# Variants of a minibinder against the FapD peptidase domain

The target is the peptidase C39 domain of FapD, a probable functional amyloid protease from Pseudomonas fluorescens.

Target sequence: QKTDFSCGAAALATILRQAYWLDVDEEHVIKGMLVNADQDLVRTQGFSMLDMKRYLESIGMRARGYKIGPDTLLTVKIPVVVLVEIRGYKHFVVMQRAEKDWVYIGDPVLGNKRLSRDDFLAGWNGIVFAV

Starting binder sequence: DFNFGILILENFKSPIVKKNGRKQAKKHNLKTLKDIIKFAKENKLSELQYSILLYYFIYPGEEDKKVLKVNKKDKKKAKKLLKKELKKATQ

Predicted complex (target, then binder):
Amino acid sequence: QKTDFSCGAAALATILRQAYWLDVDEEHVIKGMLVNADQDLVRTQGFSMLDMKRYLESIGMRARGYKIGPDTLLTVKIPVVVLVEIRGYKHFVVMQRAEKDWVYIGDPVLGNKRLSRDDFLAGWNGIVFAV
Amino acid sequence: DFNFGILILENFKSPIVKKNGRKQAKKHNLKTLKDIIKFAKENKLSELQYSILLYYFIYPGEEDKKVLKVNKKDKKKAKKLLKKELKKATQ
């Protein structure tokens, strides 16, 4: 079960580079998140949204998780981090946009792709992480 | 959506984001509001990217005041543009 321990760091780095022009990569974000993380939990479960929030605060930025419904998802106009579970395997990805039938994501490992609305919703916990 | 706007604006105030706005402005020799508007249009900047440059122009640091050509009228216009772009990004 080598999950994507760093996928949260990669997704966050993508948003920081694309939205805020920060000169950071996945490695910089990983190192930053490890400073205050419970490293035993990271090893077994990967980075959490709390780890991402703490890192952002440590560099003077703010983030917020929002629990939203499927219809509200269509109103999200900025790229956000989402957690999508597929076959018991959790992925932090960047949701670039949501349409009625499709959700467009940037997967730090697999690249850009789209999921049907039903497949996305089946694996999604209803939270968007905005920076 | 009100909360997104406040969150984004708070991030524009952070030293690290302001530093990057300065870095982009210096890299592309953007000294006036007219420079920033032209650059954003020509390079098809996202609402957030454009907003970062507008914010830098409105609230420059002490060192940046020596480089930027900010007048009162352009600062007021930049504030209106920033409000418009943040509305687009969050609505």
């Amino acid at each position: 079960q080598k999950t994507d321990f760093s996928c949260g760091a990669a997704a966050l780095a993508t948003i920081l580079r694309q939205a805020y022009w920060l000169d950071v990569d996945e490695e910089h974000v990983i190192k930053g998140m490890l400073v205050n993380a419970d490293q035993d939990l990271v090893r077994t479960q990967g980075f959490s949204m709390l780890d991402m929030k703490r890192y952002l605060e440590s560099i003077g930025m703010r983030a917020r998780g929002y629990k939203i419904g499927p219809d509200t998802l269509l109103t999200v106009k900025i790229p956000v981090v989402v957690l999508v579970e597929i076959r018991g395997y959790k992925h932090f990805v960047v949701m670039q946009r949501a349409e009625k039938d499709w959700v467009y994501i940037g997967d730090p490992v697999l690249g850009n792709k789209r999921l049907s609305r039903d497949d996305f919703l089946a694996g999604w916990n209803g939270i968007v992480f905005a920076v | 959506d009100f909360n997104f706007g406040i969150l984004i604006l708070e991030n524009f105030k952070s030293p690290i984001v302001k530093k990057n706005g300065r870095k982009q402005a210096k890299k592309h020799n953007l000294k006036t509001l007219k420079d920033i508007i032209k650059f954003a249009k020509e390079n098809k900047l996202s609402e957030l990217q454009y907003s970062i440059l507008l914010y830098y122009f409105i609230y420059p640091g002490e060192e940046d005041k020596k480089v930027l050509k900010v007048n009162k009228k352009d600062k007021k216009k930049a504030k209106k543009l920033l409000k418009k772009e943040l509305k687009k990004a969050t609505q």

All structures and changes in binding described here are computed predictions, not laboratory measurements.

1. Binder Ala89, in helix 6, only grazes target Lys77 and Ile78. Would the alanine 89 to tryptophan variant be a stronger or a weaker candidate for predicted binding? Prediction: Neither; it seems equivalent. Trp89 rests against target Ile78, but this contact near the binder's end apparently adds little. The starting design remains the parent, the best design so far and the basis for the next variant.

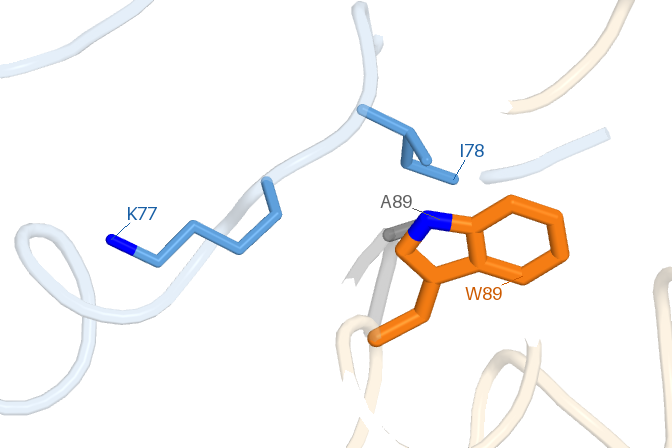
Alanine 89 to tryptophan, with the old binder overlaid on the new pose, the old side chain gray, the new one orange, and target Lys77 and Ile78 blue. Throughout, dashed lines are the polar contacts of just the one model drawn; the text goes by what most predictions agree on, which may be fewer bonds.

2. Binder Glu10, in helix 1, lies against target Arg62 and forms a salt bridge with it. Is the modelled interaction likely to be reinforced by mutating glutamate 10 to aspartate? Prediction: No, likely left as is. The shorter Asp10 still touches target Arg62 but loses the salt bridge, which suggests that this charge pair contributes little. The parent is unchanged.

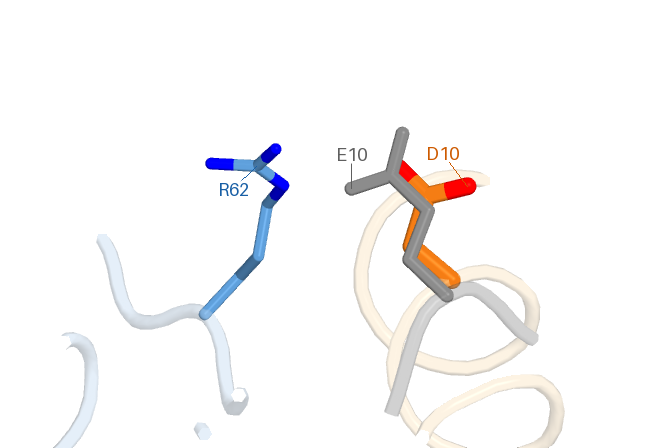
Glutamate 10 to aspartate, beside target Arg62.

3. Binder Leu53, in helix 4, contacts target Trp21. Suppose leucine 53 to tryptophan were introduced. What would happen to predicted binding? Prediction: It would probably weaken. Trp53 still meets target Trp21, but binder Gln49 loses its contact with that ring, and binder Ile16 parts from target Met61. The bulky indole may crowd the site and shift the surrounding packing. Leu53 stays.

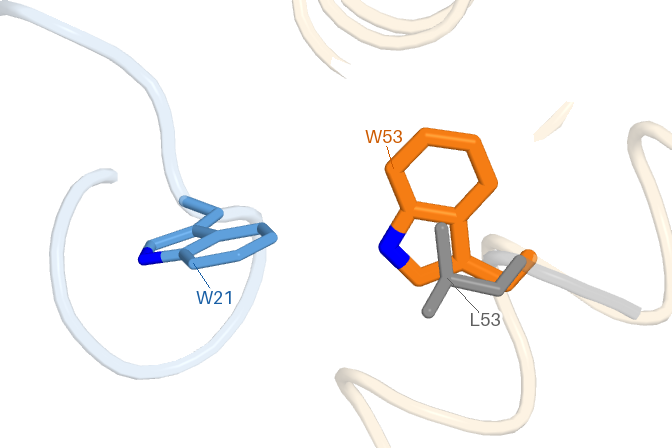
Leucine 53 to tryptophan, beside target Trp21.

4. Binder Ser14, in a loop, brushes target Gly60 and Met61. How does the serine 14 to glutamate variant compare with the parent in expected affinity? Prediction: It falls short of the parent. Glu14 settles against target Gly60 and forms a salt bridge with target Arg62. These contacts look favorable and do not explain the decline. Ser14 is retained.

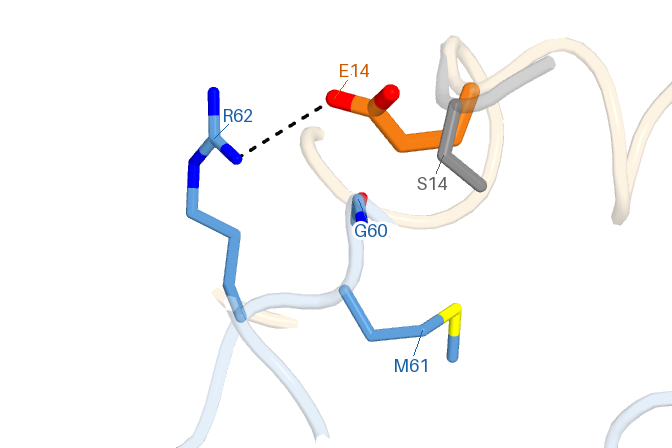
Serine 14 to glutamate, with target Gly60, Met61 and Arg62.

5. Binder Asn11, in helix 1, nestles against target Tyr20 and Met61, and hydrogen-bonds to that tyrosine and to the backbone of target Arg62. Does asparagine 11 to methionine render the binder less effective in modelled binding? Prediction: Yes, far less effective. Met11 gives up these contacts to touch target Val131. Binder Phe4 loses target Tyr66 and Ala130, and binder Leu7 trades target Arg62 for Tyr66. The amide probably holds helix 1 in register, and new hydrogen bonds from binder Ser14 and Asn20 to the target backbone do not compensate. Asn11 stays.

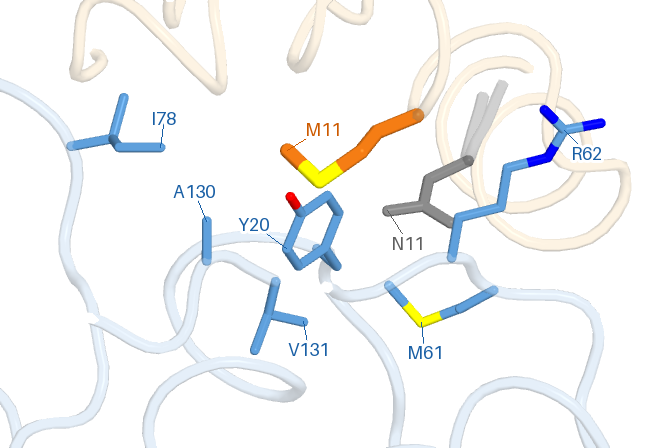
Asparagine 11 to methionine, with target residues including Tyr20, Met61, Arg62 and Val131.

6. Binder Gln91, the last residue of the chain, scarcely reaches target Lys77. Would the glutamine 91 to asparagine variant be predicted to bind more strongly or more weakly? Prediction: Neither; it seems equivalent. Asn91 skims target Thr75 and Lys77, while binder Phe4 picks up target Val80. Exchanging similar amides at a loosely engaged terminus plausibly matters little. The parent stands.

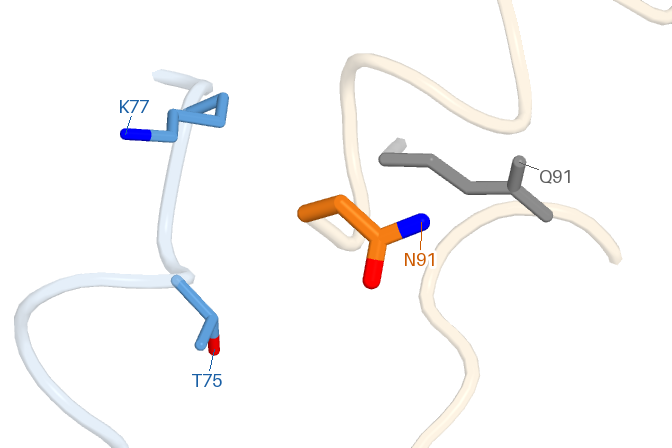
Glutamine 91 to asparagine, near target Thr75 and Lys77.

7. Binder Ile16, in helix 2, sits against target Leu22 and Met61. Is the computed interaction likely to be reinforced by isoleucine 16 to valine? Prediction: No, likely left as is. Val16 reaches the same hydrophobic partners, so the extra carbon of isoleucine appears dispensable. The mutation is not carried forward.

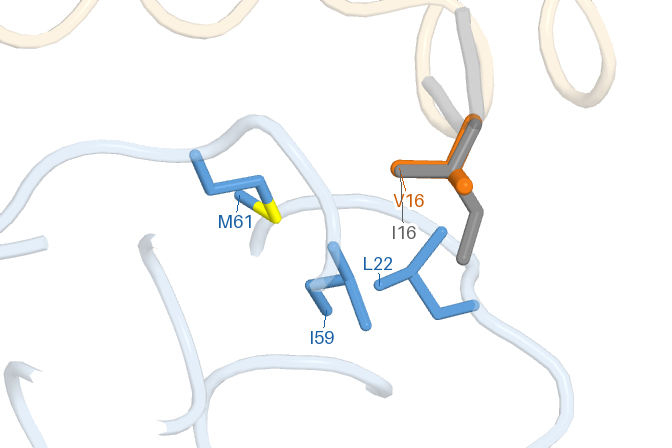
Isoleucine 16 to valine, with target Leu22, Ile59 and Met61.

8. Binder Val17, also in helix 2, contacts target Tyr20 and Met61. Suppose valine 17 to leucine were introduced. What would happen to modelled binding? Prediction: It would probably weaken. Leu17 keeps those partners and adds target Leu22, and binder Asn20 gains a hydrogen bond to the backbone of target Tyr20. However, binder Asn11 and Phe12 lose their hold on that tyrosine. The longer side chain may wedge it away from helix 1. Val17 remains.

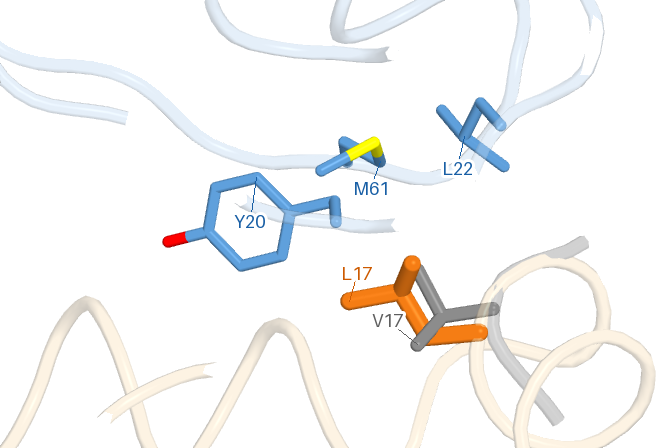
Valine 17 to leucine, with target Tyr20, Leu22 and Met61.

9. In the parent, binder Asn11 ties helix 1 to target Tyr20, Met61 and the Arg62 backbone. Does asparagine 11 to tryptophan make the binder less effective in computed binding? Prediction: Yes, far less effective. The variant cannot be placed reliably on the target, so no new contacts can be assigned. A large ring presumably neither fits the site nor reproduces the amide's hydrogen bonds. The parent is kept.

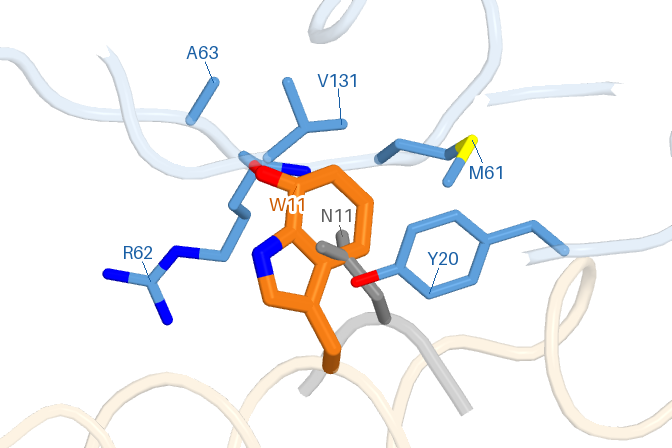
Asparagine 11 to tryptophan, with target residues including Tyr20, Met61 and Arg62.

10. Binder Phe4, early in helix 1, covers target Tyr66, Val76, Ile78 and Ala130. How does the phenylalanine 4 to leucine variant compare with the parent in predicted affinity? Prediction: It outperforms the parent. Leu4 keeps all these partners except Ala130. Binder Phe2 now reaches target Val76, and binder Ala89 forms a backbone hydrogen bond with target Lys77. Binder Asn20 gains a bond to the target Tyr20 backbone while leaving target Leu22. A smaller hydrophobic side chain may let its neighbors settle closer. This variant becomes the parent.

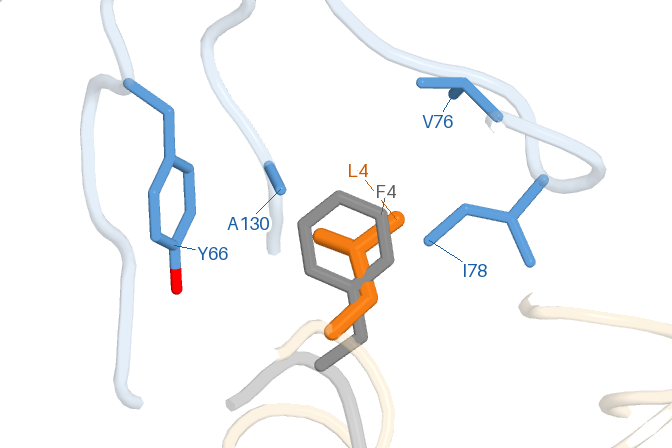
Phenylalanine 4 to leucine, with target Tyr66, Val76, Ile78 and Ala130.

11. Binder Gln24, in helix 2, leans on target Trp21. Would the glutamine 24 to leucine variant be a stronger or a weaker candidate for modelled binding? Prediction: Neither; it seems equivalent. Leu24 touches the same ring, and binder Asn20 regains target Leu22. Binder Ile52 leaves target Trp21, however, and binder Gln49 and Ala89 lose their hydrogen bonds to the target backbone. Gains and losses may cancel. Gln24 stays.

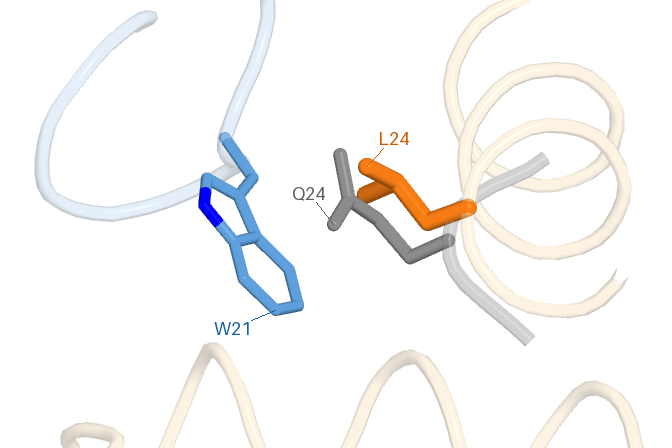
Glutamine 24 to leucine, beside target Trp21.

12. Binder Leu48, in helix 4, meets target Ala19 and Ile78. Is the predicted interaction likely to be reinforced by leucine 48 to isoleucine? Prediction: Yes, likely reinforced. Ile48 keeps these partners and adds target Tyr20. Elsewhere, binder Phe2 gains target Val128, while binder Ile8 loses target Ile78. Since the two side chains are the same size, branching nearer the backbone probably suits this hydrophobic surface better. This variant is the new parent.

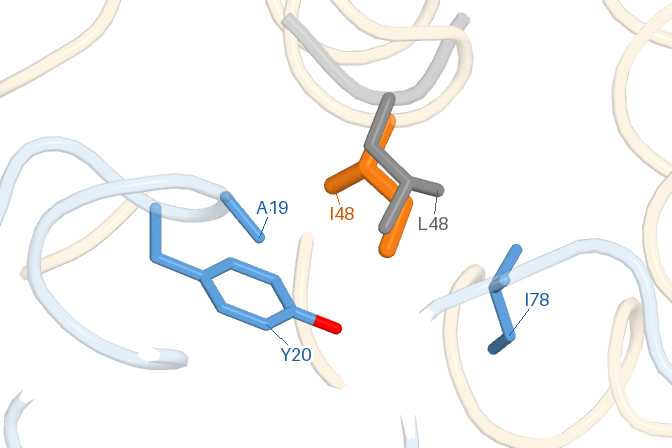
Leucine 48 to isoleucine, with target Ala19, Tyr20 and Ile78.

13. Binder Ile52, a turn further along helix 4, lies against target Tyr20 and Trp21. Suppose isoleucine 52 to methionine were introduced. What would happen to computed binding? Prediction: Probably little change at all. Met52 contacts the same rings, and binder Ile8 recovers target Ile78. Either hydrophobic side chain seems able to cover this aromatic surface. The parent keeps Ile52.

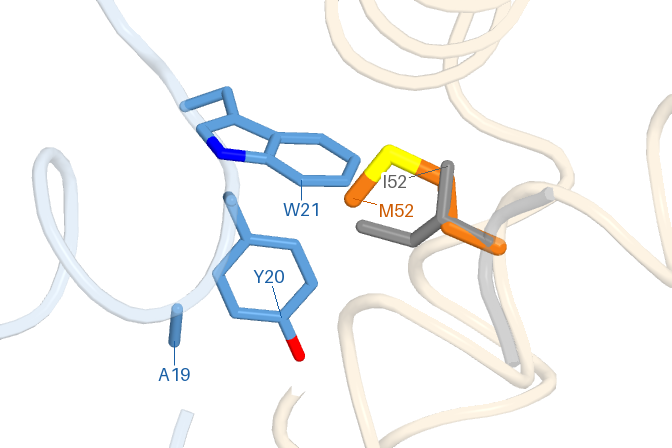
Isoleucine 52 to methionine, with target Ala19, Tyr20 and Trp21.

14. Binder Asn11 now fits against target Tyr20, Met61 and Arg62, with its hydrogen bonds intact. Does asparagine 11 to tyrosine render the binder less effective in predicted binding? Prediction: Yes, far less effective. No dependable arrangement of the complex emerges. Tyrosine can form hydrogen bonds, but its hydroxyl sits at the far end of a bulky ring. Together with the methionine and tryptophan variants, this suggests that the site needs a short polar side chain. Asn11 is retained.

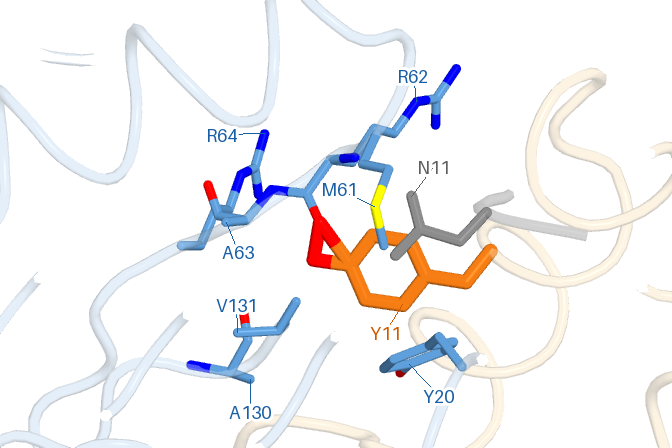
Asparagine 11 to tyrosine, with target residues including Tyr20, Met61, Arg62 and Ala63.

15. Binder Glu47, in helix 4, makes only glancing contact with target Lys77. How does the glutamate 47 to isoleucine variant compare with the parent in expected affinity? Prediction: It outperforms the parent. Ile47 lies against target Lys77 and Ile78, although binder Asn20 loses its hydrogen bond to the target Tyr20 backbone. Covering the lysine's hydrocarbon stem and the adjacent isoleucine is probably worth more than a loose attraction between charges. This variant becomes the parent.

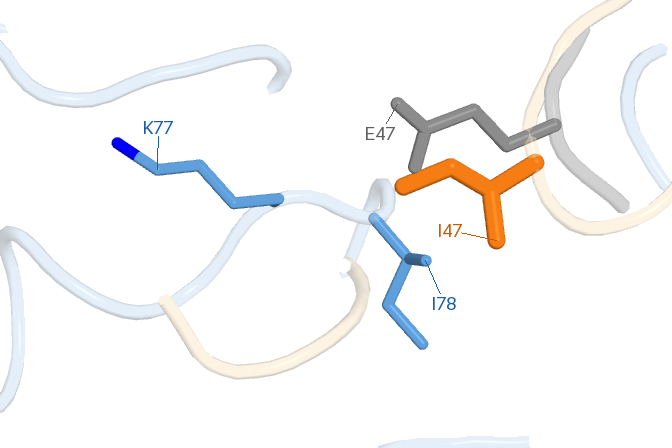
Glutamate 47 to isoleucine, beside target Lys77 and Ile78.

16. Binder Asn20, in helix 2, touches target Trp21 and hydrogen-bonds to its backbone. Would the asparagine 20 to valine variant be predicted to bind more strongly or more weakly? Prediction: Neither; it seems equivalent. Val20 forfeits the hydrogen bond but contacts target Trp21 and Leu22. Binder Ser14 loses a bond to the target Gly60 backbone, and binder Ile52 leaves target Trp21. The added nonpolar contact may offset these losses. The parent is unchanged.

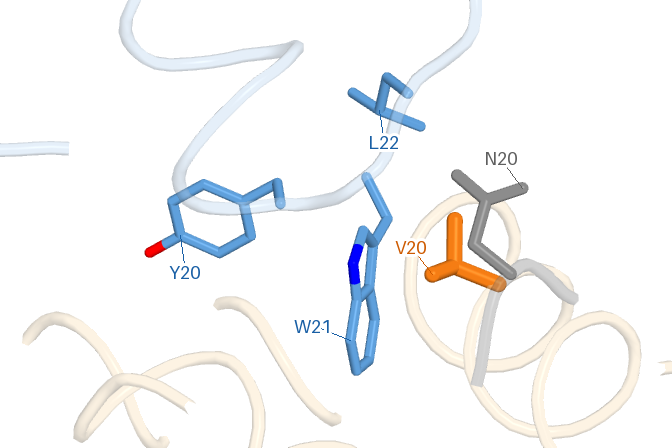
Asparagine 20 to valine, with target Tyr20, Trp21 and Leu22.

17. Binder Ile6, in helix 1, has no lasting contact with the target. Is the modelled interaction likely to be reinforced by isoleucine 6 to glycine? Prediction: No, likely left as is. Gly6 does not engage the target either, which probably explains the tolerance, even though glycine generally destabilizes helices. Ile6 stays.

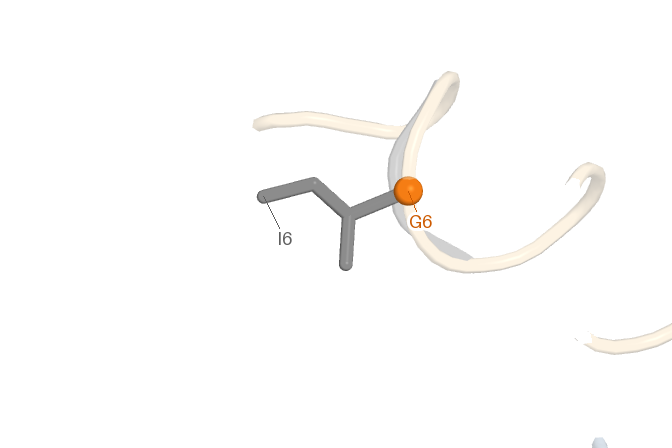
Isoleucine 6 to glycine, with no target residue near enough to show.

18. Binder Phe12, in helix 1, rests on target Tyr20. Suppose phenylalanine 12 to leucine were introduced. What would happen to predicted binding? Prediction: Probably little change at all. Leu12 makes no consistent target contact, and binder Asn11 loses its hydrogen bond to target Tyr20. In return, binder Ile8 regains target Ile78, and binder Asn20 bonds to the target Tyr20 backbone. These shifts may balance, suggesting that the value of Asn11 goes beyond its bond to the tyrosine. The parent is kept.

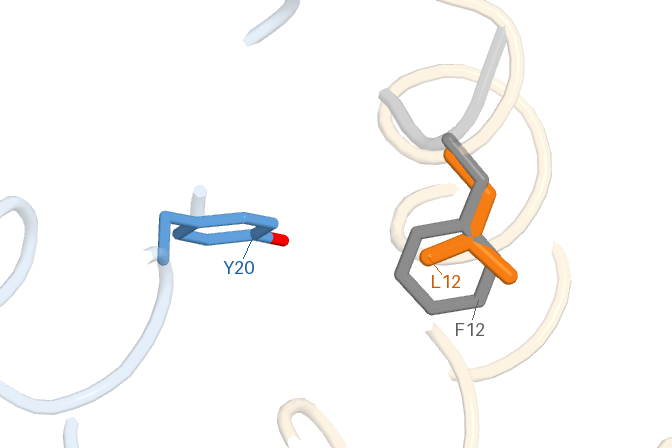
Phenylalanine 12 to leucine, beside target Tyr20.

The best design overall is variant 15, which combines phenylalanine 4 to leucine, leucine 48 to isoleucine and glutamate 47 to isoleucine. Its predicted binding is far better than that of the starting design, and its interface is modelled with confidence.

Final binder sequence: DFNLGILILENFKSPIVKKNGRKQAKKHNLKTLKDIIKFAKENKLSIIQYSILLYYFIYPGEEDKKVLKVNKKDKKKAKKLLKKELKKATQ

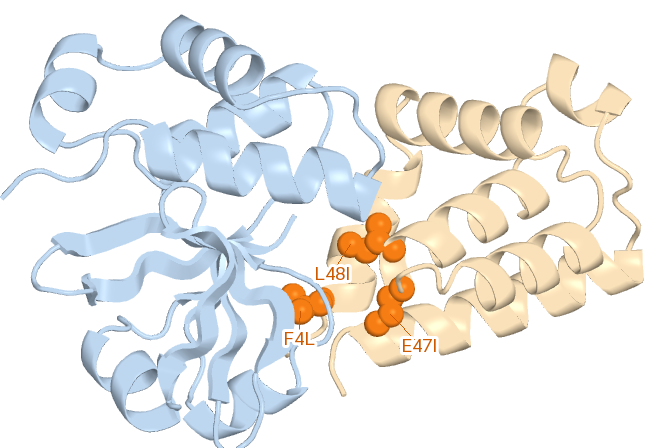
The final complex, with the target pale blue, the binder pale orange, and side chains that differ from the start as orange spheres.

Against this target, the predictions favor a largely hydrophobic interface around a compact polar anchor. That anchor is binder Asn11, which fits against target Tyr20, Met61 and Arg62 and hydrogen-bonds to the tyrosine and the arginine's backbone. Around target Ile78, they favor medium-sized aliphatic side chains: binder Leu4 toward target Tyr66 and Val76, binder Ile47 toward target Lys77, and binder Ile48 toward target Ala19 and Tyr20. Binder Phe2 and Leu7 extend the hydrophobic surface, though no variant tests them.

The predictions argue most strongly against long or aromatic replacements for binder Asn11. They also favor keeping binder Val17 over leucine, Leu53 over tryptophan and Ser14 over glutamate. Binder positions 6, 10, 12, 16, 20, 24, 52, 89 and 91 tolerate the mutations tried without benefiting. Salt bridges to target Arg62 bring no evident predicted gain, so close fit appears a better guide here than added bulk or charge.